# Shaping a nanobody against a RelE/ParE family toxin

The target is a bacterial RelE/ParE family toxin from a type II toxin-antitoxin system. The site spans its N-terminal segment and nearby strands and helices, mixing hydrophobic and polar side chains.

Target sequence: MQNVVFYKTPEGKSEIIEFLDDLQGRVETDKNARILREKMISYMKALACYGTRIGRPRVKHLEGDLWELRVLRYRVLFFCRKNGEIVLLHCFLKKSQKTPRRELAKAKRNRNDYIERFGS

Starting nanobody: EVQLVESGGGLVQPGGSLRLSCAASGFTFSFSDMGWFRQAPGQEREFVAWITGFLDLTYYSDSAKGRFTISRDNAKNTVYLQMNSLKPEDTGVYFCAKSVGGASYRNGELSWGQGTQVTVSS

The two are predicted to dock like this:
């Protein structure tokens, strides 16, 4: 079982943790928020067990060490460290069939920051 | 304002047990990796036990494995260290720690509590 971590900025902020917390705040009144949070957590736990071997359609290779986890209409971009650790980088709602360059660029920036601070 | 407040330390005879608690505030506890380190006088702070926030995966030092159990209670924002079969070499100040940067306990920055004294002597 591989460790799964949430990327945090140097200031200690995690976009993905904040997103999950926002969903948690709405689970009593919004069934879609509850379902999304449950599935997102479940799929992230599956990454710990199987890594990228989960396979399509849930996990898709993008480029190099960057991968995409598909959770309903949302995408979670992540990378795999050399030690097998999985670092969750960025989450966004997919509004089109193609991953926007902006979202990929955000994930790459977060990955580079992580590697600069903690190694590959 | 991250705060980690340890309690439960004390004096115990060899073979005895203690349960340490770490009350946490000022951050999202449920997704934070946390653990315990200890420091004997004149020694560097050493790893004891770790629990990940997302998966509740547990890791132990060789000296703790089989005798100590780390656990967490997300409802109480508290991490516990159950220490059984205590030995004189377990004596030291026990510090609660939280991951700051999302890296493992070996490669990341940590935030620390004030520590609680554990003394094991006959």
């Amino acid at each position: 079982m591989q460790n799964v971590v949430f990327y945090k900025t140097p200031e200690g902020k995690s976009e993905i943790i904040e997103f999950l917390d926002d969903l948690q705040g709405r689970v009593e009144t919004d069934k879609n928020a509850r379902i999304l949070r449950e599935k997102m957590i479940s799929y992230m736990k599956a990454l710990a067990c199987y890594g990228t071997r989960i396979g399509r359609p849930r996990v898709k290779h993008l480029e190099g060490d960057l991968w995409e986890l598909r959770v309903l209409r949302y995408r979670v971009l992540f990378f795999c460290r050399k030690n097998g650790e999985i670092v969750l980088l960025h989450c966004f709602l997919k509004k089109s069939q193609k991953t926007p360059r902006r979202e990929l660029a955000k994930a790459k920036r977060n990955r580079n920051d992580y590697i600069e601070r903690f190694g590959s | 304002e991250v705060q980690l407040v340890e309690s439960g330390g004390g004096l115990v005879q060899p073979g005895g047990s203690l349960r340490l608690s770490c009350a946490a505030s000022g951050f999202t506890f449920s997704f934070s990796d946390m653990g315990w380190f200890r420091q004997a006088p004149g020694q560097e702070r050493e790893f004891v036990a770790w629990i990940t926030g997302f998966l509740d995966l547990t890791y132990y030092s060789d000296s703790a494995k089989g005798r100590f159990t780390i656990s967490r209670d997300n409802a109480k924002n508290t991490v516990y260290l159950q220490m059984n079969s205590l030995k004189p070499e377990d004596t030291g100040v026990y510090f609660c720690a939280k991951s700051v940067g999302g890296a493992s306990y070996r490669n990341g920055e940590l935030s620390w509590g004030q520590g609680t004294q554990v003394t094991v002597s006959s």

Every structure and change in binding here is a computer prediction, with nothing measured at the bench. Residues are numbered sequentially along each chain, without an antibody scheme, and CDR1 to CDR3 are the nanobody's binding loops. Each round mutates the best design so far, called the reference, and mutations carry forward only when the variant becomes the new reference.

## Round 1: Position 104

Problem: What happens on mutating serine 104 to lysine in CDR3?

Solution: The variant is less likely to bind, by the model. Ser104 only grazes the toxin's Glu85, and with lysine no reliable pose emerges. An opposite charge looks attractive, but the long side chain may not fit.

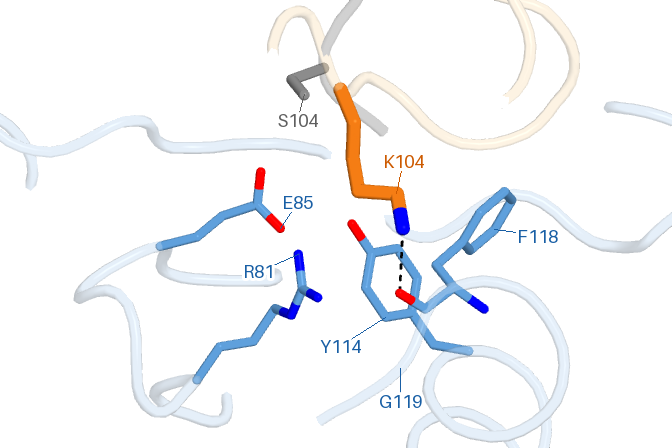
Serine 104 to lysine near toxin Arg81, Glu85 and Tyr114, with the old side chain gray, the new one orange and target residues blue. Throughout, dashed lines are the polar contacts of just the one model drawn; some don't hold up in repeat predictions, and the text doesn't count them.

## Round 2: Position 33

Problem: How does aspartate 33 to arginine, in CDR1, fare?

Solution: It is predicted to impair binding. Asp33 makes only marginal contact with the toxin's Asn3, and the variant cannot be placed with confidence. Either the added bulk or the reversed charge could be responsible.

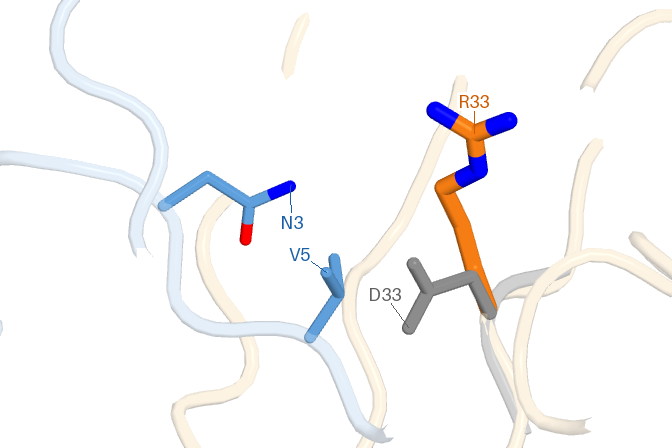
Aspartate 33 to arginine, laid onto the earlier pose beside toxin Asn3 and Val5.

## Round 3: Positions 31 and 107

Problem: What comes of pairing phenylalanine 31 to threonine in CDR1 with asparagine 107 to aspartate in CDR3?

Solution: The modelled interaction gets much stronger, making this the new reference. Phe31 rests against the toxin's Phe6, Ile17 and Leu20, while Thr31 keeps only Ile17. Asn107 brushes the toxin's Arg81 and Phe118, whereas Asp107 forms a salt bridge with Arg81, despite the like-charged Glu85 nearby.

The pose also shifts. The binder's Phe54 gains toxin Ile17 and Leu20 and loses Met44, while the binder's Leu55 trades toxin Val4 and Lys45 for Phe6. Both the salt bridge and the repacking may help, so neither mutation can take sole credit.

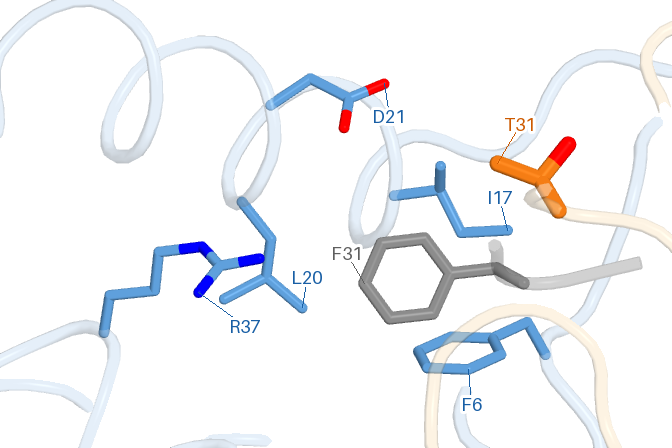
Phenylalanine 31 to threonine, with toxin Phe6, Ile17 and Leu20.

## Round 4: Position 52

Problem: What does threonine 52 to lysine do in CDR2?

Solution: It is predicted to improve binding and joins the reference. Thr52 scarcely reaches the toxin's Asn3 and Val4, but Lys52 hydrogen bonds to Asn3 and the Val4 backbone. Its length probably brings a donor within range of both. The binder's Leu55 also regains its packing against Val4.

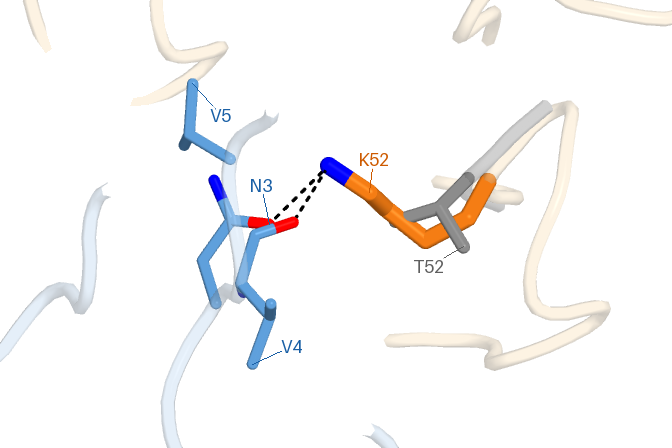
Threonine 52 to lysine beside toxin Asn3, Val4 and Val5.

## Round 5: Position 109

Problem: What follows from glutamate 109 to arginine in CDR3?

Solution: By the model, this variant is far less likely to bind. Neither residue holds a consistent contact with the toxin, yet the nanobody adopts a different pose. Direct contacts do not explain the loss.

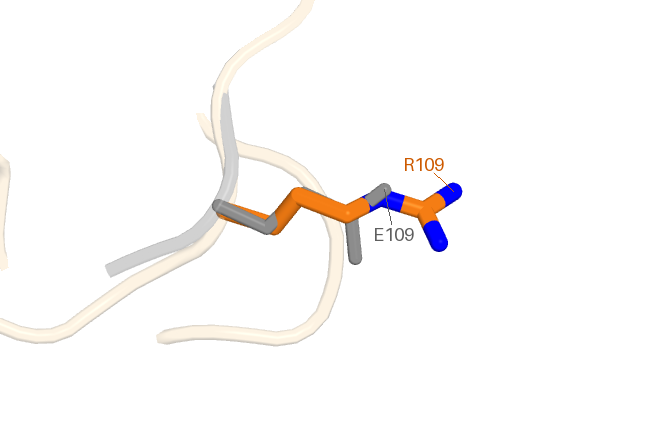
Glutamate 109 to arginine, with the old binder laid onto the new pose and no toxin residue close enough to draw.

## Round 6: Positions 55 and 59

Problem: How does CDR2 respond to leucine 55 to arginine plus tyrosine 59 to methionine?

Solution: The modelled interaction gets much weaker, with no dependable pose. In the reference, Leu55 sits against the toxin's Val4, Phe6 and Met44. Tyr59 lies along toxin Met1, Gln2 and Asn3 and hydrogen bonds to the Gln2 backbone. Putting a charge on a hydrophobic patch is a plausible cost, though the two mutations are not separated here.

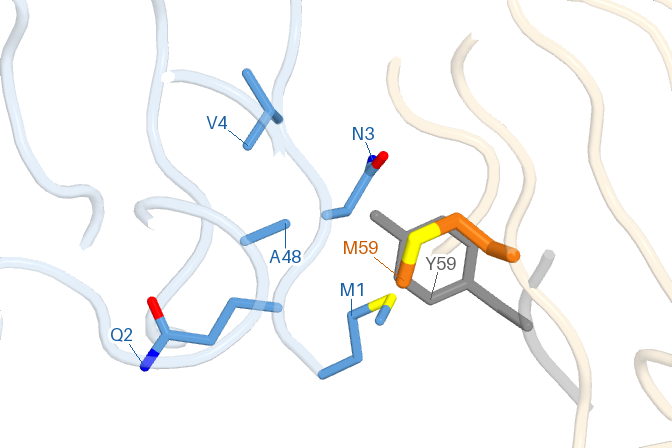
Tyrosine 59 to methionine near toxin Met1, Gln2 and Asn3.

## Round 7: Position 54

Problem: What is the effect of phenylalanine 54 to leucine in CDR2?

Solution: The variant is more likely to bind, by the model, and becomes the reference. Leu54 keeps the ring's contacts with toxin Phe6 and Ile17 but gives up Leu20. A smaller hydrophobic side chain may settle more comfortably here, even though it touches less.

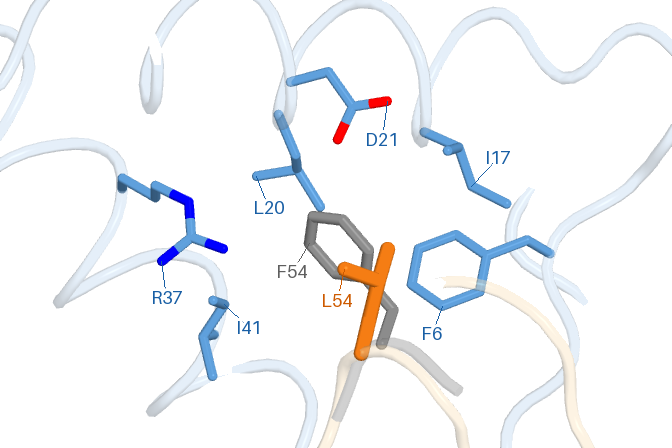
Phenylalanine 54 to leucine among toxin Phe6, Ile17 and Leu20.

## Round 8: Position 52

Problem: Where does lysine 52 to isoleucine, in CDR2, lead?

Solution: The mutation is predicted to impair binding. The hydrogen bonds to toxin Asn3 and Val4 vanish, and in a different pose Ile52 only skims Arg37, Ile41 and Lys45. Isoleucine's side chain cannot donate a hydrogen bond, which suggests that lysine's bonds help hold the pose.

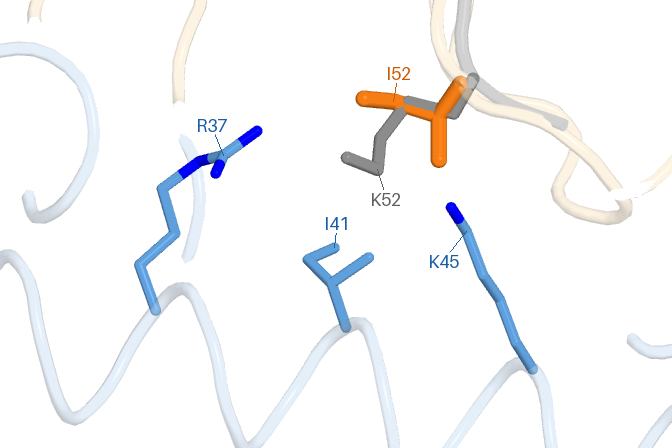
Lysine 52 to isoleucine near toxin Arg37, Ile41 and Lys45, with the old binder laid onto the new pose.

## Round 9: Position 101

Problem: How does glycine 101 to proline play out in CDR3?

Solution: The modelled interaction weakens. Gly101 lightly touches toxin Lys8, Arg117 and Phe118, and proline keeps faint contact with Lys8 and Phe118. The binder's Ser104 gains a hydrogen bond to toxin Asn3, but proline's constrained backbone may suit the loop poorly.

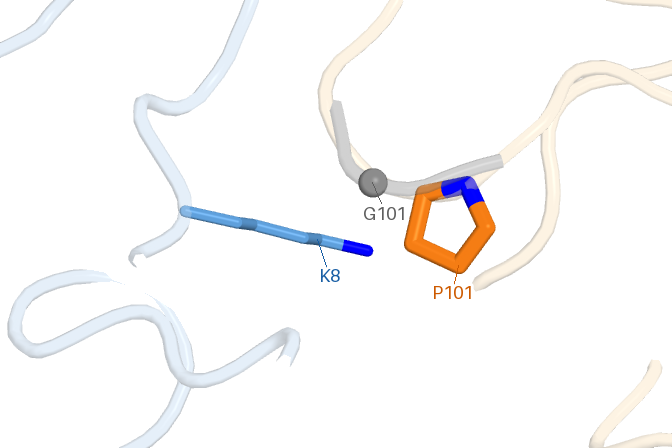
Glycine 101 to proline beside toxin Lys8.

## Round 10: Position 100

Problem: What about valine 100 to leucine in CDR3?

Solution: Predicted binding is about the same, so the reference stands. Both side chains merely brush the toxin's Phe118, suggesting a peripheral position. The binder's Glu109 picks up packing against Phe118, without evident benefit.

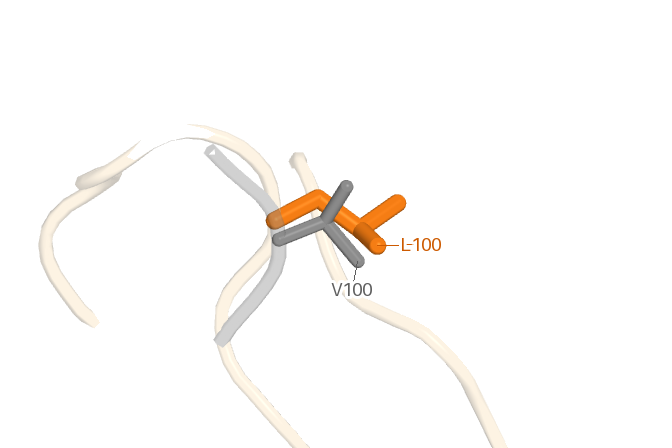
Valine 100 to leucine, with no toxin residue near enough to draw.

## Round 11: Positions 59 and 101

Problem: What do tyrosine 59 to leucine in CDR2 and glycine 101 to alanine in CDR3 do together?

Solution: The modelled interaction is essentially unchanged, and neither is kept. Leu59 retains toxin Met1 and Asn3 but loses the packing and hydrogen bond with Gln2. Ala101 goes beyond glycine's light contacts, meeting toxin Pro10 and making a backbone hydrogen bond to Arg117. The binder's Leu57 gains toxin Ala48, and its Asp107 and Glu109 gain toxin Phe118. Gains and losses may cancel.

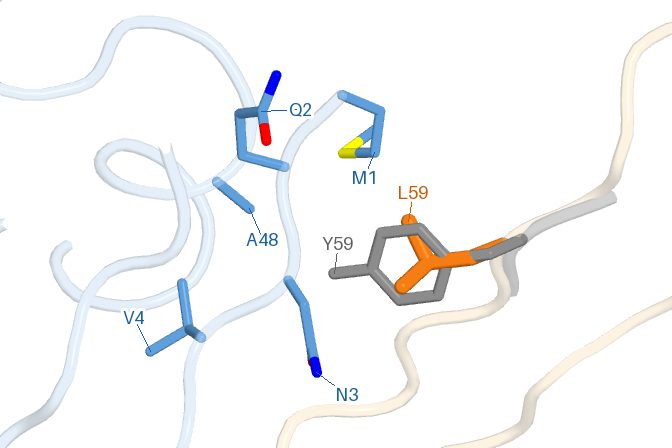
Tyrosine 59 to leucine alongside toxin Met1, Gln2 and Asn3.

## Round 12: Position 102

Problem: What results from glycine 102 to lysine in CDR3?

Solution: It is predicted to impair binding severely. Gly102 sits at the edge of toxin Val5, Phe6, Lys8 and Tyr114. In a shifted pose, Lys102 instead meets Asp21, Asp22 and Gly25, forming a salt bridge with Asp22. Meanwhile, the binder's Tyr59 loses its packing against toxin Gln2 and Asn3, and its Ala103 leaves toxin Phe118. Lysine probably lacks room in the original arrangement.

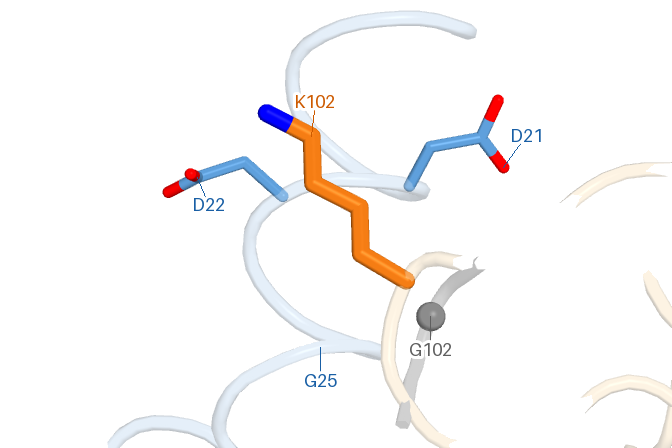
Glycine 102 to lysine near toxin Asp21, Asp22 and Gly25, with the old binder laid onto the new pose.

## Round 13: Positions 54 and 104

Problem: How does leucine 54 to methionine in CDR2 combine with serine 104 to threonine in CDR3?

Solution: The model finds this variant less likely to bind. Met54 keeps toxin Phe6 and Ile17 and adds Leu20. Thr104 preserves the hydrogen bond that Ser104 now makes to toxin Glu85 and also presses against that residue. The extra contact could reflect crowding at either position.

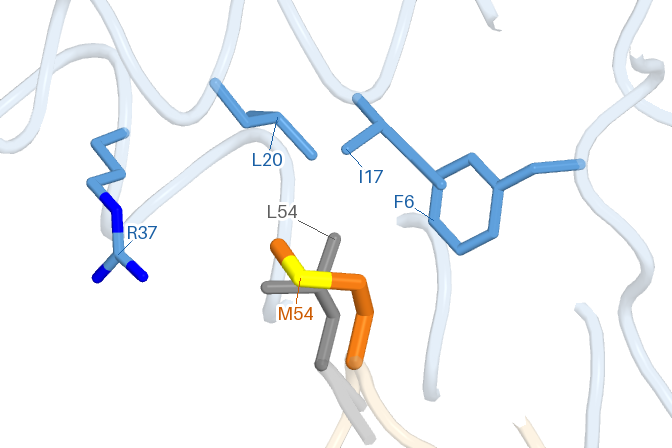
Leucine 54 to methionine, with toxin Phe6, Ile17, Leu20 and Arg37.

## Round 14: Position 104

Problem: What does serine 104 to asparagine bring to CDR3?

Solution: The modelled interaction gets far weaker. Asn104 still hydrogen bonds to toxin Glu85 and adds packing against it, so the contacts alone do not explain the drop. Since the lysine and threonine variants also lose ground, space may be tight here.

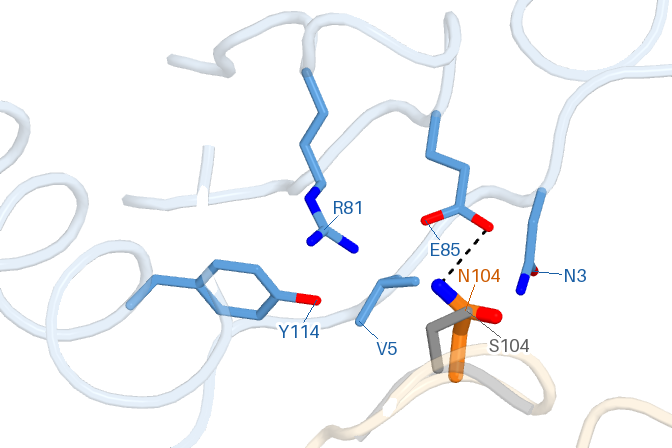
Serine 104 to asparagine near toxin Asn3, Arg81 and Glu85.

## Round 15: Position 55

Problem: How does leucine 55 to phenylalanine fare in CDR2?

Solution: Binding becomes less likely, by the model. Phe55 keeps toxin Val4, Phe6 and Met44 and adds Ile41, while the binder's Asp56 gains a salt bridge with toxin Lys45. These gains do not account for the result, but the rigid ring may fit less well than leucine.

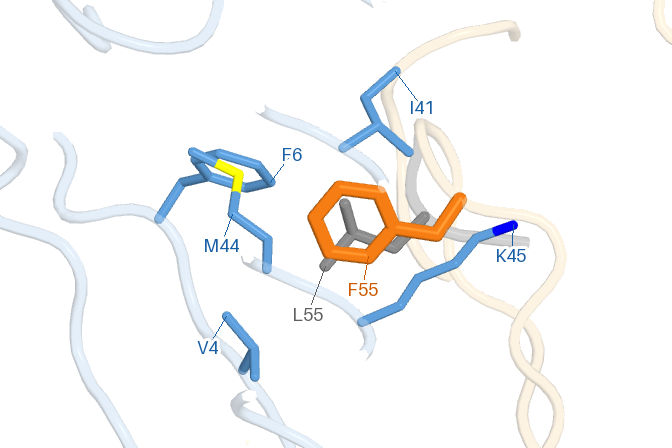
Leucine 55 to phenylalanine among toxin Val4, Phe6, Ile41 and Met44.

## Round 16: Position 105

Problem: What happens with tyrosine 105 to alanine in CDR3?

Solution: This is predicted to impair binding greatly. Tyr105 leans against the toxin's Asn3, whereas alanine makes no lasting contact with the target. The ring probably supplies useful surface and may also support the loop's shape.

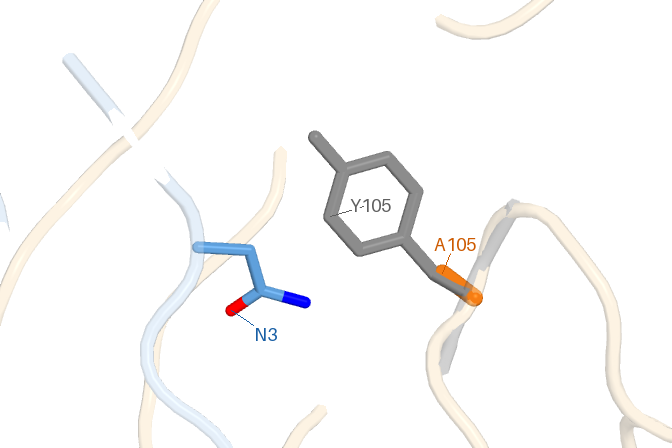
Tyrosine 105 to alanine beside toxin Asn3.

## Round 17: Position 105

Problem: What is the outcome of tyrosine 105 to histidine at the same spot?

Solution: The modelled interaction gets weaker, though less sharply than with alanine. His105 only grazes toxin Asn3, where tyrosine packs against it. A smaller ring seems to do just part of the job.

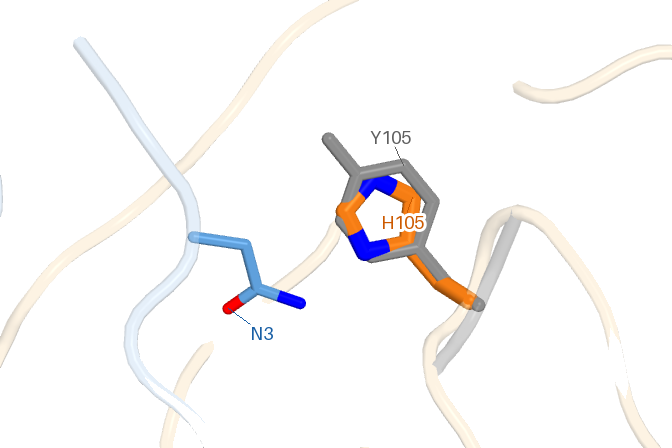
Tyrosine 105 to histidine beside toxin Asn3.

## The final design

The best design is the reference from round 7. It carries phenylalanine 31 to threonine, threonine 52 to lysine, phenylalanine 54 to leucine and asparagine 107 to aspartate. Its interface is confidently predicted, and by the model it is far more likely to bind than the start.

Final sequence: EVQLVESGGGLVQPGGSLRLSCAASGFTFSTSDMGWFRQAPGQEREFVAWIKGLLDLTYYSDSAKGRFTISRDNAKNTVYLQMNSLKPEDTGVYFCAKSVGGASYRDGELSWGQGTQVTVSS

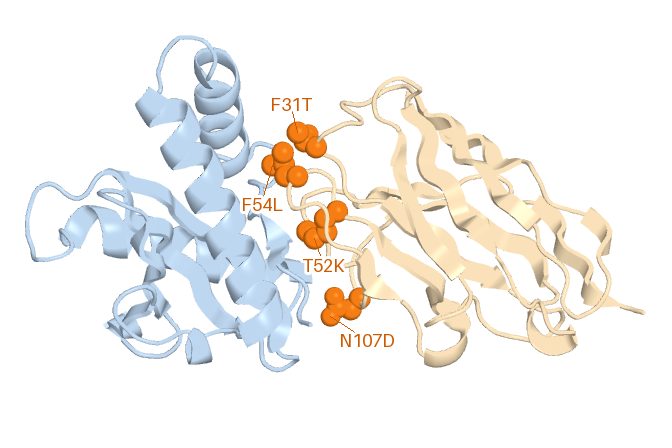
The final complex, with the toxin pale blue, the nanobody pale orange and side chains that differ from the start as orange spheres.

## What this target wants

On the toxin's hydrophobic patch of Val4, Phe6, Ile17 and Met44, the predictions favor moderately sized side chains. Leucine beats phenylalanine at binder positions 54 and 55, and Thr31 sits alongside them against toxin Ile17.

Along the toxin's N-terminus, they favor a long hydrogen bond donor, Lys52, and a large aromatic ring, Tyr105. The binder's Leu57 and Tyr59 add packing, though leucine at 59 is tolerated when paired with alanine at 101.

Near toxin Arg81 and Glu85, the favored design uses a small polar Ser104 and an acidic Asp107, the latter introduced only together with Thr31. The binder's Arg106 and Ala103 rest against toxin Glu85 and Phe118, respectively.

The predictions argue against larger residues at binder position 104, lysine at 102, proline at 101, and arginine at 33, 109 and possibly 55. They also caution against judging a mutation by its new contacts, since several variants add packing or even a salt bridge and are still predicted to bind less well.